# Fitting an antibody to a helical face of Rad50

A helical surface that mixes hydrocarbon with charge poses a difficult problem for a binder. Its nonpolar side chains offer a place to pack, but covering them can also strip water from neighbouring carboxylates, which then need new partners. Such a surface was the site here, on the DNA repair protein Rad50 from Arcobacteraceae, of which the sequence may represent a single domain. The binder was an antibody Fv, and residues are numbered sequentially along each chain shown.

Target sequence: MITIQMKLKDIIEKIMIPESKTFLNELDEMINNNTSTDDDLEAKKDMEYFLEELQTILKTIDNNQLNDKEAEEIYEKINFMLEMHHNEHLDNEI

Starting design: VH: EVQLVESGGGLVKPGGSLKLSCAASGFTFSDWPMSWVRQTPEKRLELVAHILAVLGAKYYPDTVKGRFTISRDNAKNTLYLQMSSLKSEDTAMYYCTRDSGELGGLDYWGQGTTLTVSS VL: DIVMTQSHKFMSTSVGDRVSITCKASQDIGSDLAWYQQRPGQSPKLLIYSASSRYTGVPDRFTGSGSGTDFTFTISSVQAEDLAVYYCQQSYDVIGTFGGGTKLEIK

Folding the sequences together gives this model.
């Protein structure tokens, strides 16, 4: 049986966290090479807060603090964010 | 300067509903988890709702789960608490609070707004 | 739920005394504990986070210690303005529960 909590944990662990860490590494490279902008520094701060939020959600899944309805709402938001990211790629490719 | 200003408290009959608002200013609201904390007439403190900053995951203690809903509008820098099926034991001062995140603790508190549930 | 217990509801002291307030958690919470001060007619204020770290602007006379289940908040030399109720709160869980409070009375 695959629960919504298992789907949510999976997408967070396998997609959201790795992609966020990859983005942070790219920002860190720009900072270390003195090619970063003020926008890049703000993006780093925002992504660090987002990673903290993802870890909190994982902890609350493990502690059975997130019921089916709450987990579905978060899962839908994540899929919406991924859909928007995909649409931005399509727009840029055109 | 960080400011949190609650509004919407009042007198409500048992079984009624009320929505609280909290206007936030002086910080980047969208970066911070937020909570509602109530203080009973006996001076006991209880966190009754917590909401995360970006994904908006919502958490409640069993005392209010199913009756209270926390929400936020990051574009308006506003936190909300929708309360329904109110009971006399919900009578309290309700505080809007900012969660300090990694530091641990509620580092800013509003002045509070009073809910009285009485016949 | 993690139950936070402050065994003394009231404590009486004099200006210049050292006073300690205790808080016990029903399970190991590491160092995830905060202390708040609430003066009469005011909202609570964060004094200590992570068991022992003073929040910005908090005087040196306020200290926190402990880890695991047993925590202590100490005022090294009580002043008249320290008349307040002091609360602990665990920050280990996403729903951070509070102790019942300890009212410090100054003679």
């Amino acid at each position: 049986m695959i629960t919504i909590q298992m789907k949510l944990k999976d997408i967070i662990e396998k997609i959201m966290i790795p992609e966020s860490k990859t983005f942070l590494n790219e920002l860190d490279e720009m900072i270390n090479n003195n090619t970063s902008t003020d926008d890049d520094l703000e993006a780093k701060k925002d992504m660090e807060y987002f990673l903290e939020e993802l870890q909190t959600i994982l902890k609350t899944i493990d502690n059975n603090q997130l019921n089916d309805k709450e987990a579905e709402e978060i899962y839908e938001k994540i899929n919406f964010m991924l859909e928007m990211h995909h649409n931005e790629h399509l727009d840029n490719e055109i | 300067e960080v400011q949190l200003v609650e509004s919407g408290g009042g007198l409500v009959k048992p079984g009624g509903s009320l929505k609280l608002s909290c206007a936030a200013s002086g910080f980047t609201f969208s970066d911070w988890p937020m909570s509602w904390v109530r203080q009973t007439p006996e001076k006991r403190l209880e966190l009754v709702a917590h909401i995360l900053a970006v994904l908006g995951a919502k958490y409640y203690p069993d005392t209010v789960k199913g009756r209270f809903t926390i929400s936020r509008d990051n574009a308006k820098n506003t936190l909300y608490l929708q309360m329904s099926s109110l009971k006399s034991e919900d009578t309290a001062m309700y505080y809007c609070t900012r969660d300090s995140g990694e530091l641990g603790g509620l580092d800013y508190w509003g002045q509070g707004t009073t809910l009285t549930v009485s016949s | 739920d993690i139950v936070m217990t402050q065994s003394h509801k009231f404590m009486s002291t004099s200006v210049g005394d050292r006073v300690s307030i205790t808080c016990k958690a029903s399970q190991d919470i590491g160092s995830d504990l905060a202390w708040y001060q609430q003066r009469p007619g005011q909202s609570p204020k964060l004094l200590i986070y992570s068991a022992s770290s003073r929040y910005t602007g908090v005087p040196d006379r306020f200290t926190g210690s402990g880890s695991g289940t047993d925590f202590t908040f100490t005022i090294s030399s009580v002043q008249a303005e320290d008349l307040a109720v002091y609360y602990c709160q665990q920050s280990y869980d996403v729903i951070g529960t509070f102790g019942g409070g300890t009212k410090l009375e100054i003679k």

Every structure was computed, and every statement about binding was inferred from those models without any measurement.

In the starting model, heavy-chain CDR-H2 lay across a nonpolar patch that included target F50, I57, I74 and I78, and its backbone hydrogen-bonded to target E53. CDR-H1 and CDR-H3 approached the acidic stretch around target E42, D46 and E52. Light-chain CDR-L3 met target K59, T60 and Q65. Each variant was built on the best design so far and compared with it.

## Heavy-chain L52V and L55A

The first variant changed heavy-chain L to V at position 52 and L to A at position 55. Computed binding went down sharply, and the complex could no longer be modelled with confidence.

Both leucines belonged to CDR-H2. L52 had rested against target E53, T56 and I57, while L55 had reached target F50, E53, I57, I74, K77 and I78. Shortening both probably left the nonpolar patch poorly covered, although the loss could not be divided between them.

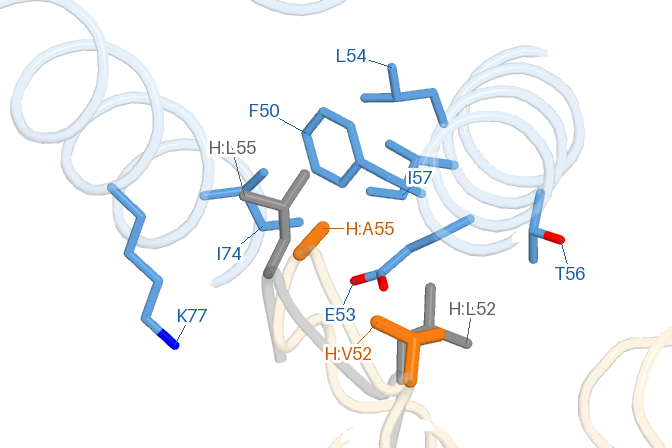
Heavy-chain L52V and L55A are laid onto the earlier pose near target F50, E53, I57 and I74, with old side chains in gray, new ones in orange and target residues in blue. Dashes in these pictures mark polar contacts in a single prediction; the text goes by what most predictions agree on, which may be fewer bonds.

## Heavy-chain L55Y

With L to Y at heavy-chain position 55 as its only edit, this variant ranked worse.

The tyrosine kept the backbone hydrogen bond to target E53 and still packed on F50, E53, I57 and I78. It gained target L54 and M81 but gave up I74 and K77, and heavy-chain D31 lost its contact with target Y49. A flat, rigid ring with a polar tip apparently suited this patch less well than a branched aliphatic chain.

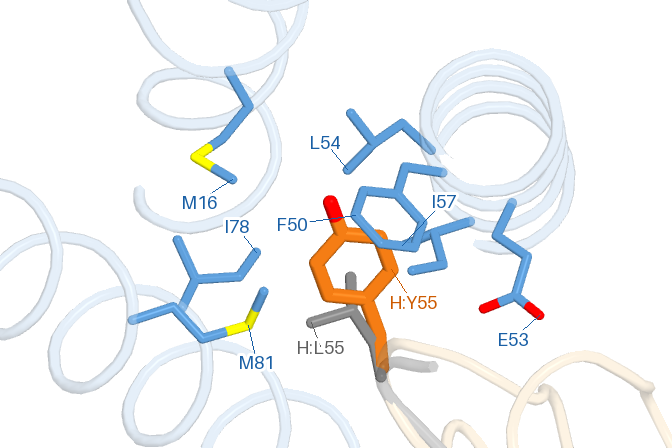
Heavy-chain L55Y is shown with target F50, E53, L54, I57, I78 and M81.

## Heavy-chain A53E and light-chain Y92V

Heavy-chain A to E at position 53 was combined with light-chain Y to V at position 92. Computed binding stayed about level, and neither edit was kept.

In CDR-H2, the new glutamate lay against target E53 and close to the like charges of E52 and E53, while the backbone hydrogen bond made by the alanine disappeared. In CDR-L3, V92 preserved the backbone hydrogen bond to target K59, though light-chain V94 came away from target T60. The contacts did not explain why these apparent liabilities cost so little.

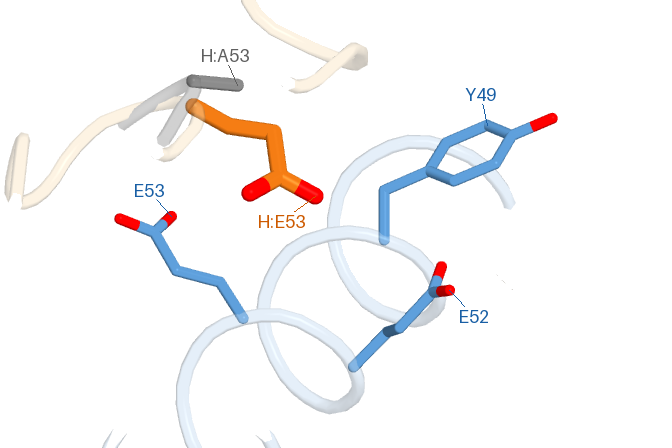
Heavy-chain A53E is shown beside target Y49, E52 and E53.

## Light-chain Y92F

Changing Y to F at light-chain position 92 left the ranking essentially unchanged, so the starting design remained the best design so far.

The edit removed only a hydroxyl, and the hydrogen bond to target K59 persisted. Tyrosine, valine and phenylalanine had now all made this bond, as expected of an interaction supplied by the backbone.

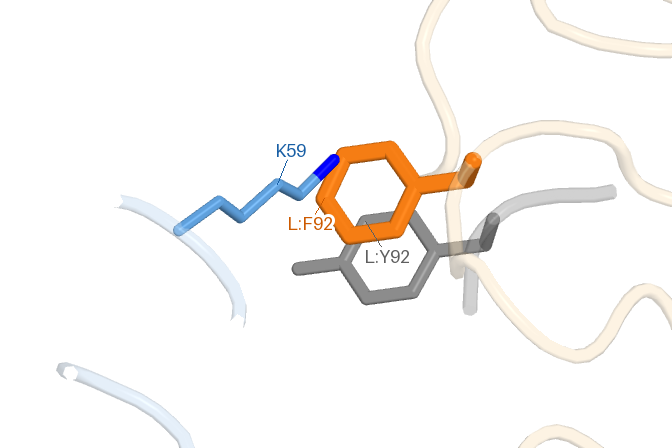
Light-chain Y92F is shown next to target K59.

## Heavy-chain D31Y and Y59G

This variant carried heavy-chain D to Y at position 31 and Y to G at position 59. It was expected to be a much weaker binder, and no reliable placement on the target emerged.

D31, in CDR-H1, had touched target Y49 and sat near the acids E42 and D46. Y59, in CDR-H2, had hydrogen-bonded to target T60 and packed against T60 and L66. Glycine could supply neither side-chain interaction, but a bulky ring at position 31 might also have contributed to the loss.

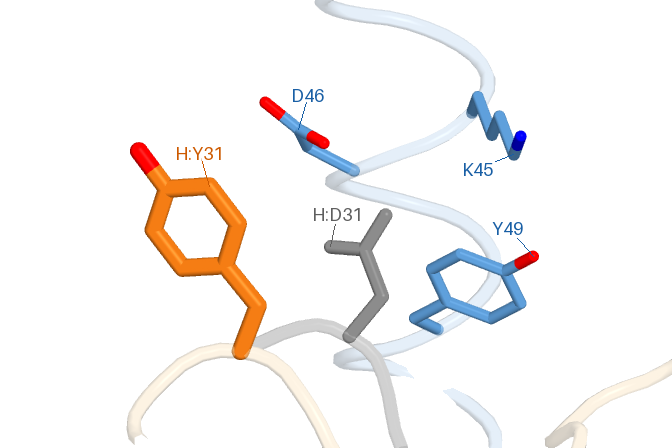
Heavy-chain D31Y is shown with target K45, D46 and Y49.

## Heavy-chain G101P and light-chain V94A

Next came heavy-chain G to P at position 101 together with light-chain V to A at position 94. The modelled interface deteriorated severely, leaving the binding geometry uncertain.

G101, in CDR-H3, had only grazed target E52, whereas V94, in CDR-L3, had packed on target T60. Proline restricts the backbone, and alanine offers less surface than valine. Either a reshaped loop or lost packing could have been responsible.

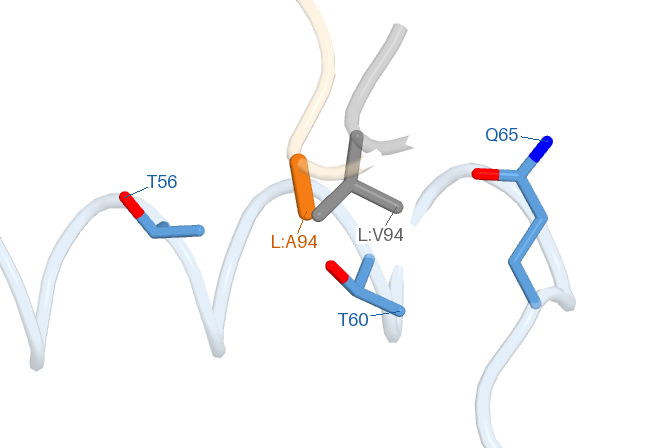
Light-chain V94A is shown near target T56, T60 and Q65.

## Heavy-chain Y59N

A single edit, Y to N at heavy-chain position 59, ranked far worse and gave no dependable model of the complex.

Asparagine can form hydrogen bonds, but it is much shorter than tyrosine and has no ring to lay against target T60 and L66. Polarity alone was evidently not enough. The result also suggested that losing Y59 could have sufficed to account for the earlier glycine variant.

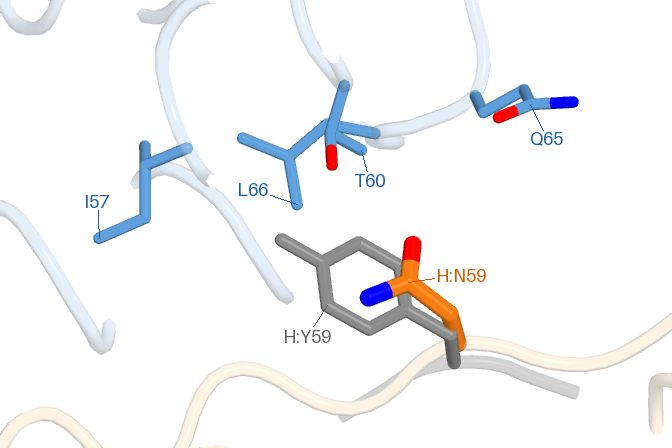
Heavy-chain Y59N is shown with target I57, T60, Q65 and L66.

## Heavy-chain G101P and E102D

Heavy-chain G to P at position 101 was tried again, this time with E to D at position 102. Computed binding went up, and the variant became the best design so far.

E102 had packed on target E52 and made a backbone hydrogen bond to it, at the price of bringing like charges together. The shorter D102 instead hydrogen-bonded to and packed on target Y49. P101 still only brushed E52, while heavy-chain D31 left target Y49 and moved away from E42.

Reduced repulsion and a stiffer CDR-H3 were both plausible reasons, and neither edit could take sole credit. Proline was at least tolerated in this setting, which cast some suspicion on light-chain V94A in the earlier pairing.

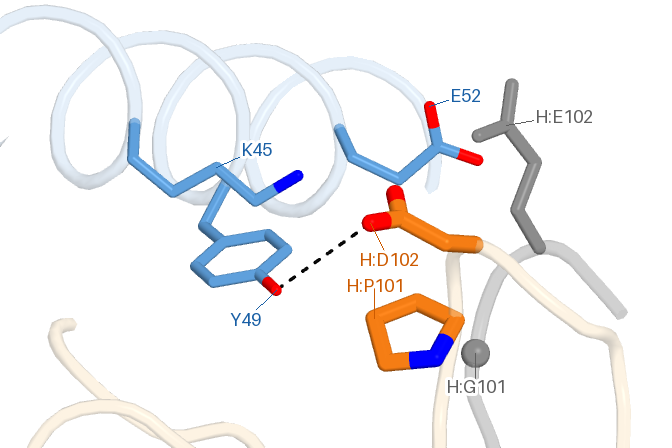
Heavy-chain G101P and E102D are shown with target K45, Y49 and E52.

## Heavy-chain Y59I

On this new background, Y to I at heavy-chain position 59 produced a far weaker predicted binder.

Isoleucine still touched target T60 but lost the hydrogen bond to it, along with the packing that tyrosine had made on Q65 and L66. The disturbance spread: light-chain D93 switched its hydrogen bond from target Q65 to N63, light-chain V94 moved from target T60 to T56, and heavy-chain L55 lost target I78. Taken with the asparagine result, this suggested that the position needed tyrosine's combination of reach, ring and hydroxyl.

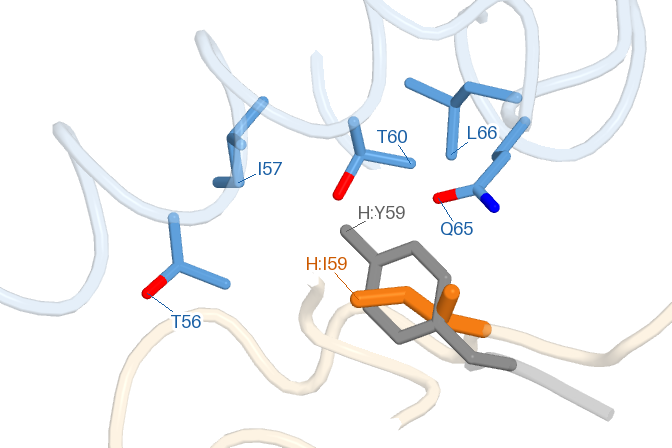
Heavy-chain Y59I is shown among target T56, I57, T60, Q65 and L66.

## Heavy-chain L52V and light-chain Y92V

Pairing heavy-chain L to V at position 52 with light-chain Y to V at position 92 sent computed binding steeply down. The antibody had no well-defined position on the target.

Valine at light-chain position 92 had earlier kept its bond to target K59 in a variant that held its rank, so L52V was the likelier cause, although it was never tested alone. Valine is shorter and branches closer to the backbone, and it may have been unable to span target E53, T56 and I57 as leucine had.

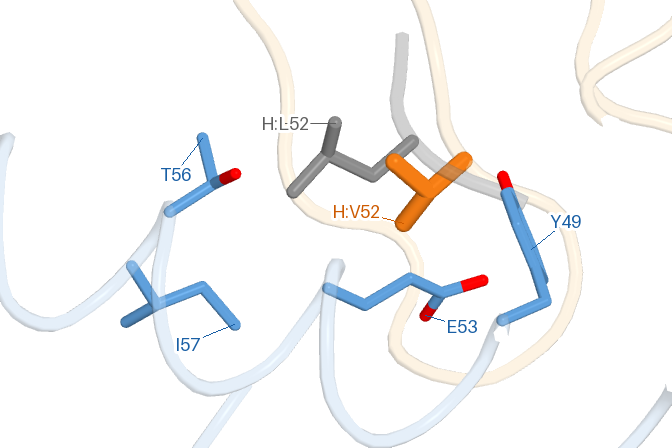
Heavy-chain L52V is shown near target Y49, E53, T56 and I57.

## Heavy-chain L103V and L106M

Two CDR-H3 edits, heavy-chain L to V at position 103 and L to M at position 106, gave a variant that ranked better. Both were carried forward in the best design so far.

Neither position made a persistent contact with the target before or after, so the contacts did not account for the gain. An indirect effect on loop shape or on packing within the antibody was possible.

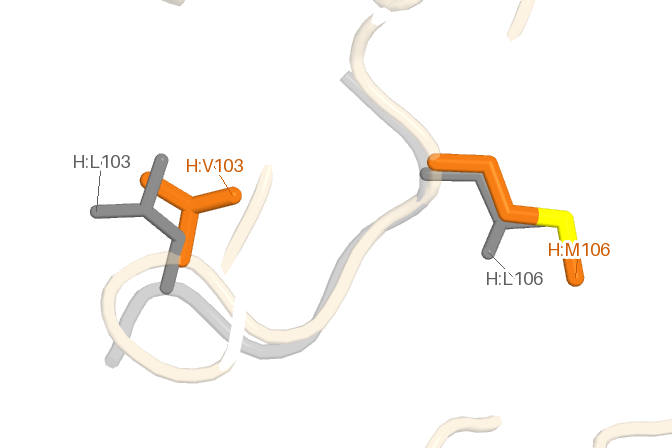
Heavy-chain L103V and L106M are shown, with no target residue close enough to be drawn.

## Heavy-chain V54G and G56A

In CDR-H2, heavy-chain V to G at position 54 accompanied G to A at position 56. The modelled interface deteriorated greatly.

V54 had packed on target F50, E53 and M81, with backbone hydrogen bonds to E53 and K77. Glycine retained only the bond to E53. A56 gained a backbone bond to E53, which G56 had scarcely reached, but heavy-chain A53 lost its own, and L52 lost target T56. New packing of heavy-chain L55 on target E53 and K58 on target E70 did not compensate. Uncovering nonpolar surface and moving the loop's flexible glycine may both have mattered.

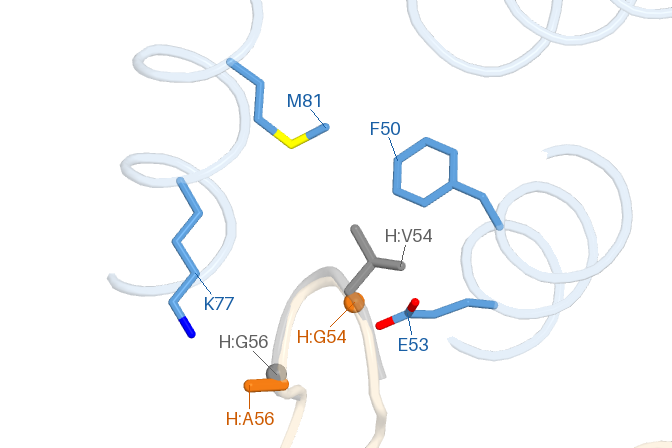
Heavy-chain V54G and G56A are shown with target F50, E53, K77 and M81.

## Heavy-chain D31G and Y59D

The variant with heavy-chain D to G at position 31 and Y to D at position 59 ranked far worse, and its complex could not be confidently predicted.

Glycine removed a negative charge that had lain near target D46. Aspartate, however, put a short, charged group where tyrosine had covered target T60, Q65 and L66. The earlier results at position 59 made this the more probable cause, and any effect of D31G was hidden.

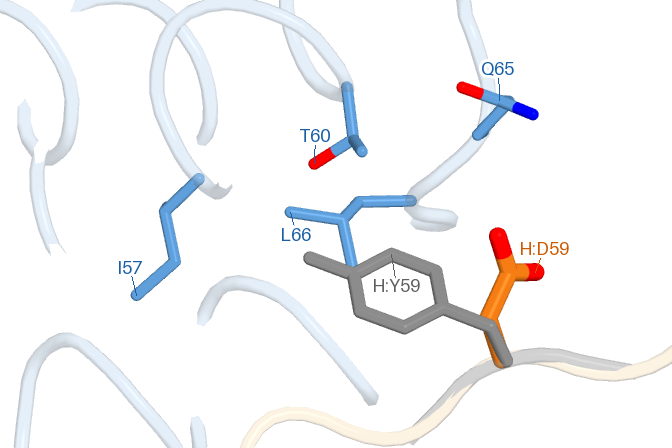
Heavy-chain Y59D is laid onto the earlier pose beside target I57, T60, Q65 and L66.

## Heavy-chain D31K

With D to K at heavy-chain position 31 and nothing else changed, the variant was expected to be a stronger binder. It took over as the best design so far.

The aspartate had faced the like charge of target D46. Lysine formed salt bridges with both E42 and D46 and also packed against D46. Because the edit stood alone, the gain belonged to it, most plausibly because a long, positive side chain turned repulsion into attraction.

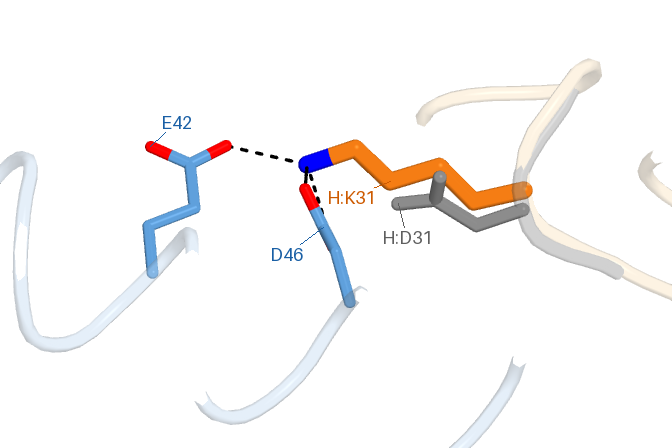
Heavy-chain D31K is shown with target E42 and D46.

## Heavy-chain G104N

Changing G to N at heavy-chain position 104 made no appreciable difference to computed binding, and the edit was not retained.

Neither residue held a lasting contact with the target. CDR-H3 apparently had room for the amide but offered it no partner across the interface.

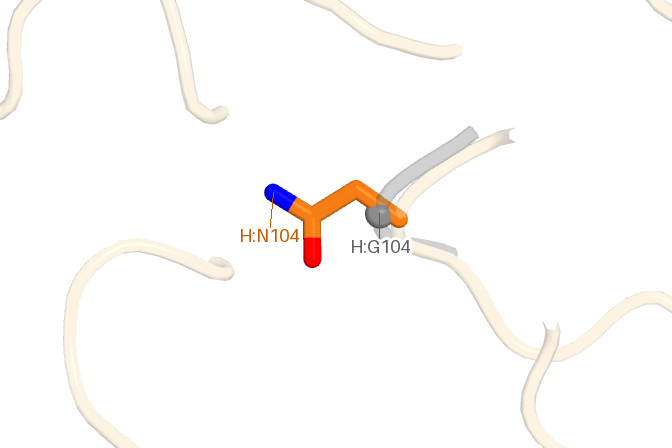
Heavy-chain G104N is shown, with no target residue near enough to appear.

## Heavy-chain S100N and G104N

Heavy-chain S to N at position 100, combined with G to N at position 104, ranked about the same as the best design so far and did not replace it.

Both CDR-H3 positions remained without steady target contacts. Added hydrogen-bonding capacity seemed to bring nothing where it did not engage the target.

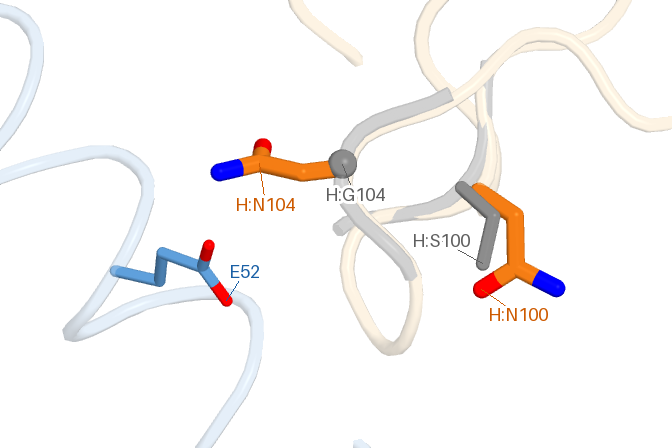
Heavy-chain S100N and G104N are shown with target E52.

## The resulting design

The best design overall was the variant that introduced D31K, which also carried heavy-chain G101P, E102D, L103V and L106M. It ranked far better than the starting design, and its interface was predicted with confidence.

Final design: VH: EVQLVESGGGLVKPGGSLKLSCAASGFTFSKWPMSWVRQTPEKRLELVAHILAVLGAKYYPDTVKGRFTISRDNAKNTLYLQMSSLKSEDTAMYYCTRDSPDVGGMDYWGQGTTLTVSS VL: DIVMTQSHKFMSTSVGDRVSITCKASQDIGSDLAWYQQRPGQSPKLLIYSASSRYTGVPDRFTGSGSGTDFTFTISSVQAEDLAVYYCQQSYDVIGTFGGGTKLEIK

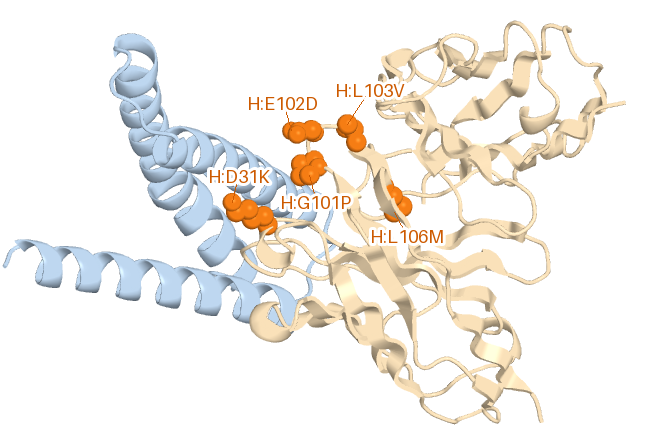
The whole final complex is shown with the target in pale blue, the binder in pale orange and the side chains that differ from the start as orange spheres.

## What this target wants from a binder

The predictions favored an aliphatic CDR-H2 over the target's nonpolar patch. Heavy-chain L52, V54, L55 and A57 together covered target F50, I57, I74, I78 and M81, while the loop's backbone hydrogen-bonded to target E53. Heavy-chain position 59 favored tyrosine, which bonded to target T60 and packed on T60 and L66. Every variant that replaced it ranked far worse.

At the acidic edge, the models preferred lysine at heavy-chain position 31, facing target E42 and D46. They also favored the heavy-chain pair P101 and D102, both of which lay on target Y49 in the final model, and the pair V103 and M106, whose benefit remained unexplained. A salt bridge from heavy-chain framework K65 to target E70 was present but untested.

The light chain contributed D93, bonded to target Q65, and V94, packed on target T60. Light-chain position 92 reached target K59 through its backbone and appeared tolerant of side-chain changes.

The predictions argued against shrinking the aliphatic side chains of CDR-H2, placing tyrosine at heavy-chain position 55, giving up heavy-chain Y59, or leaving an acid opposite target E42 and D46.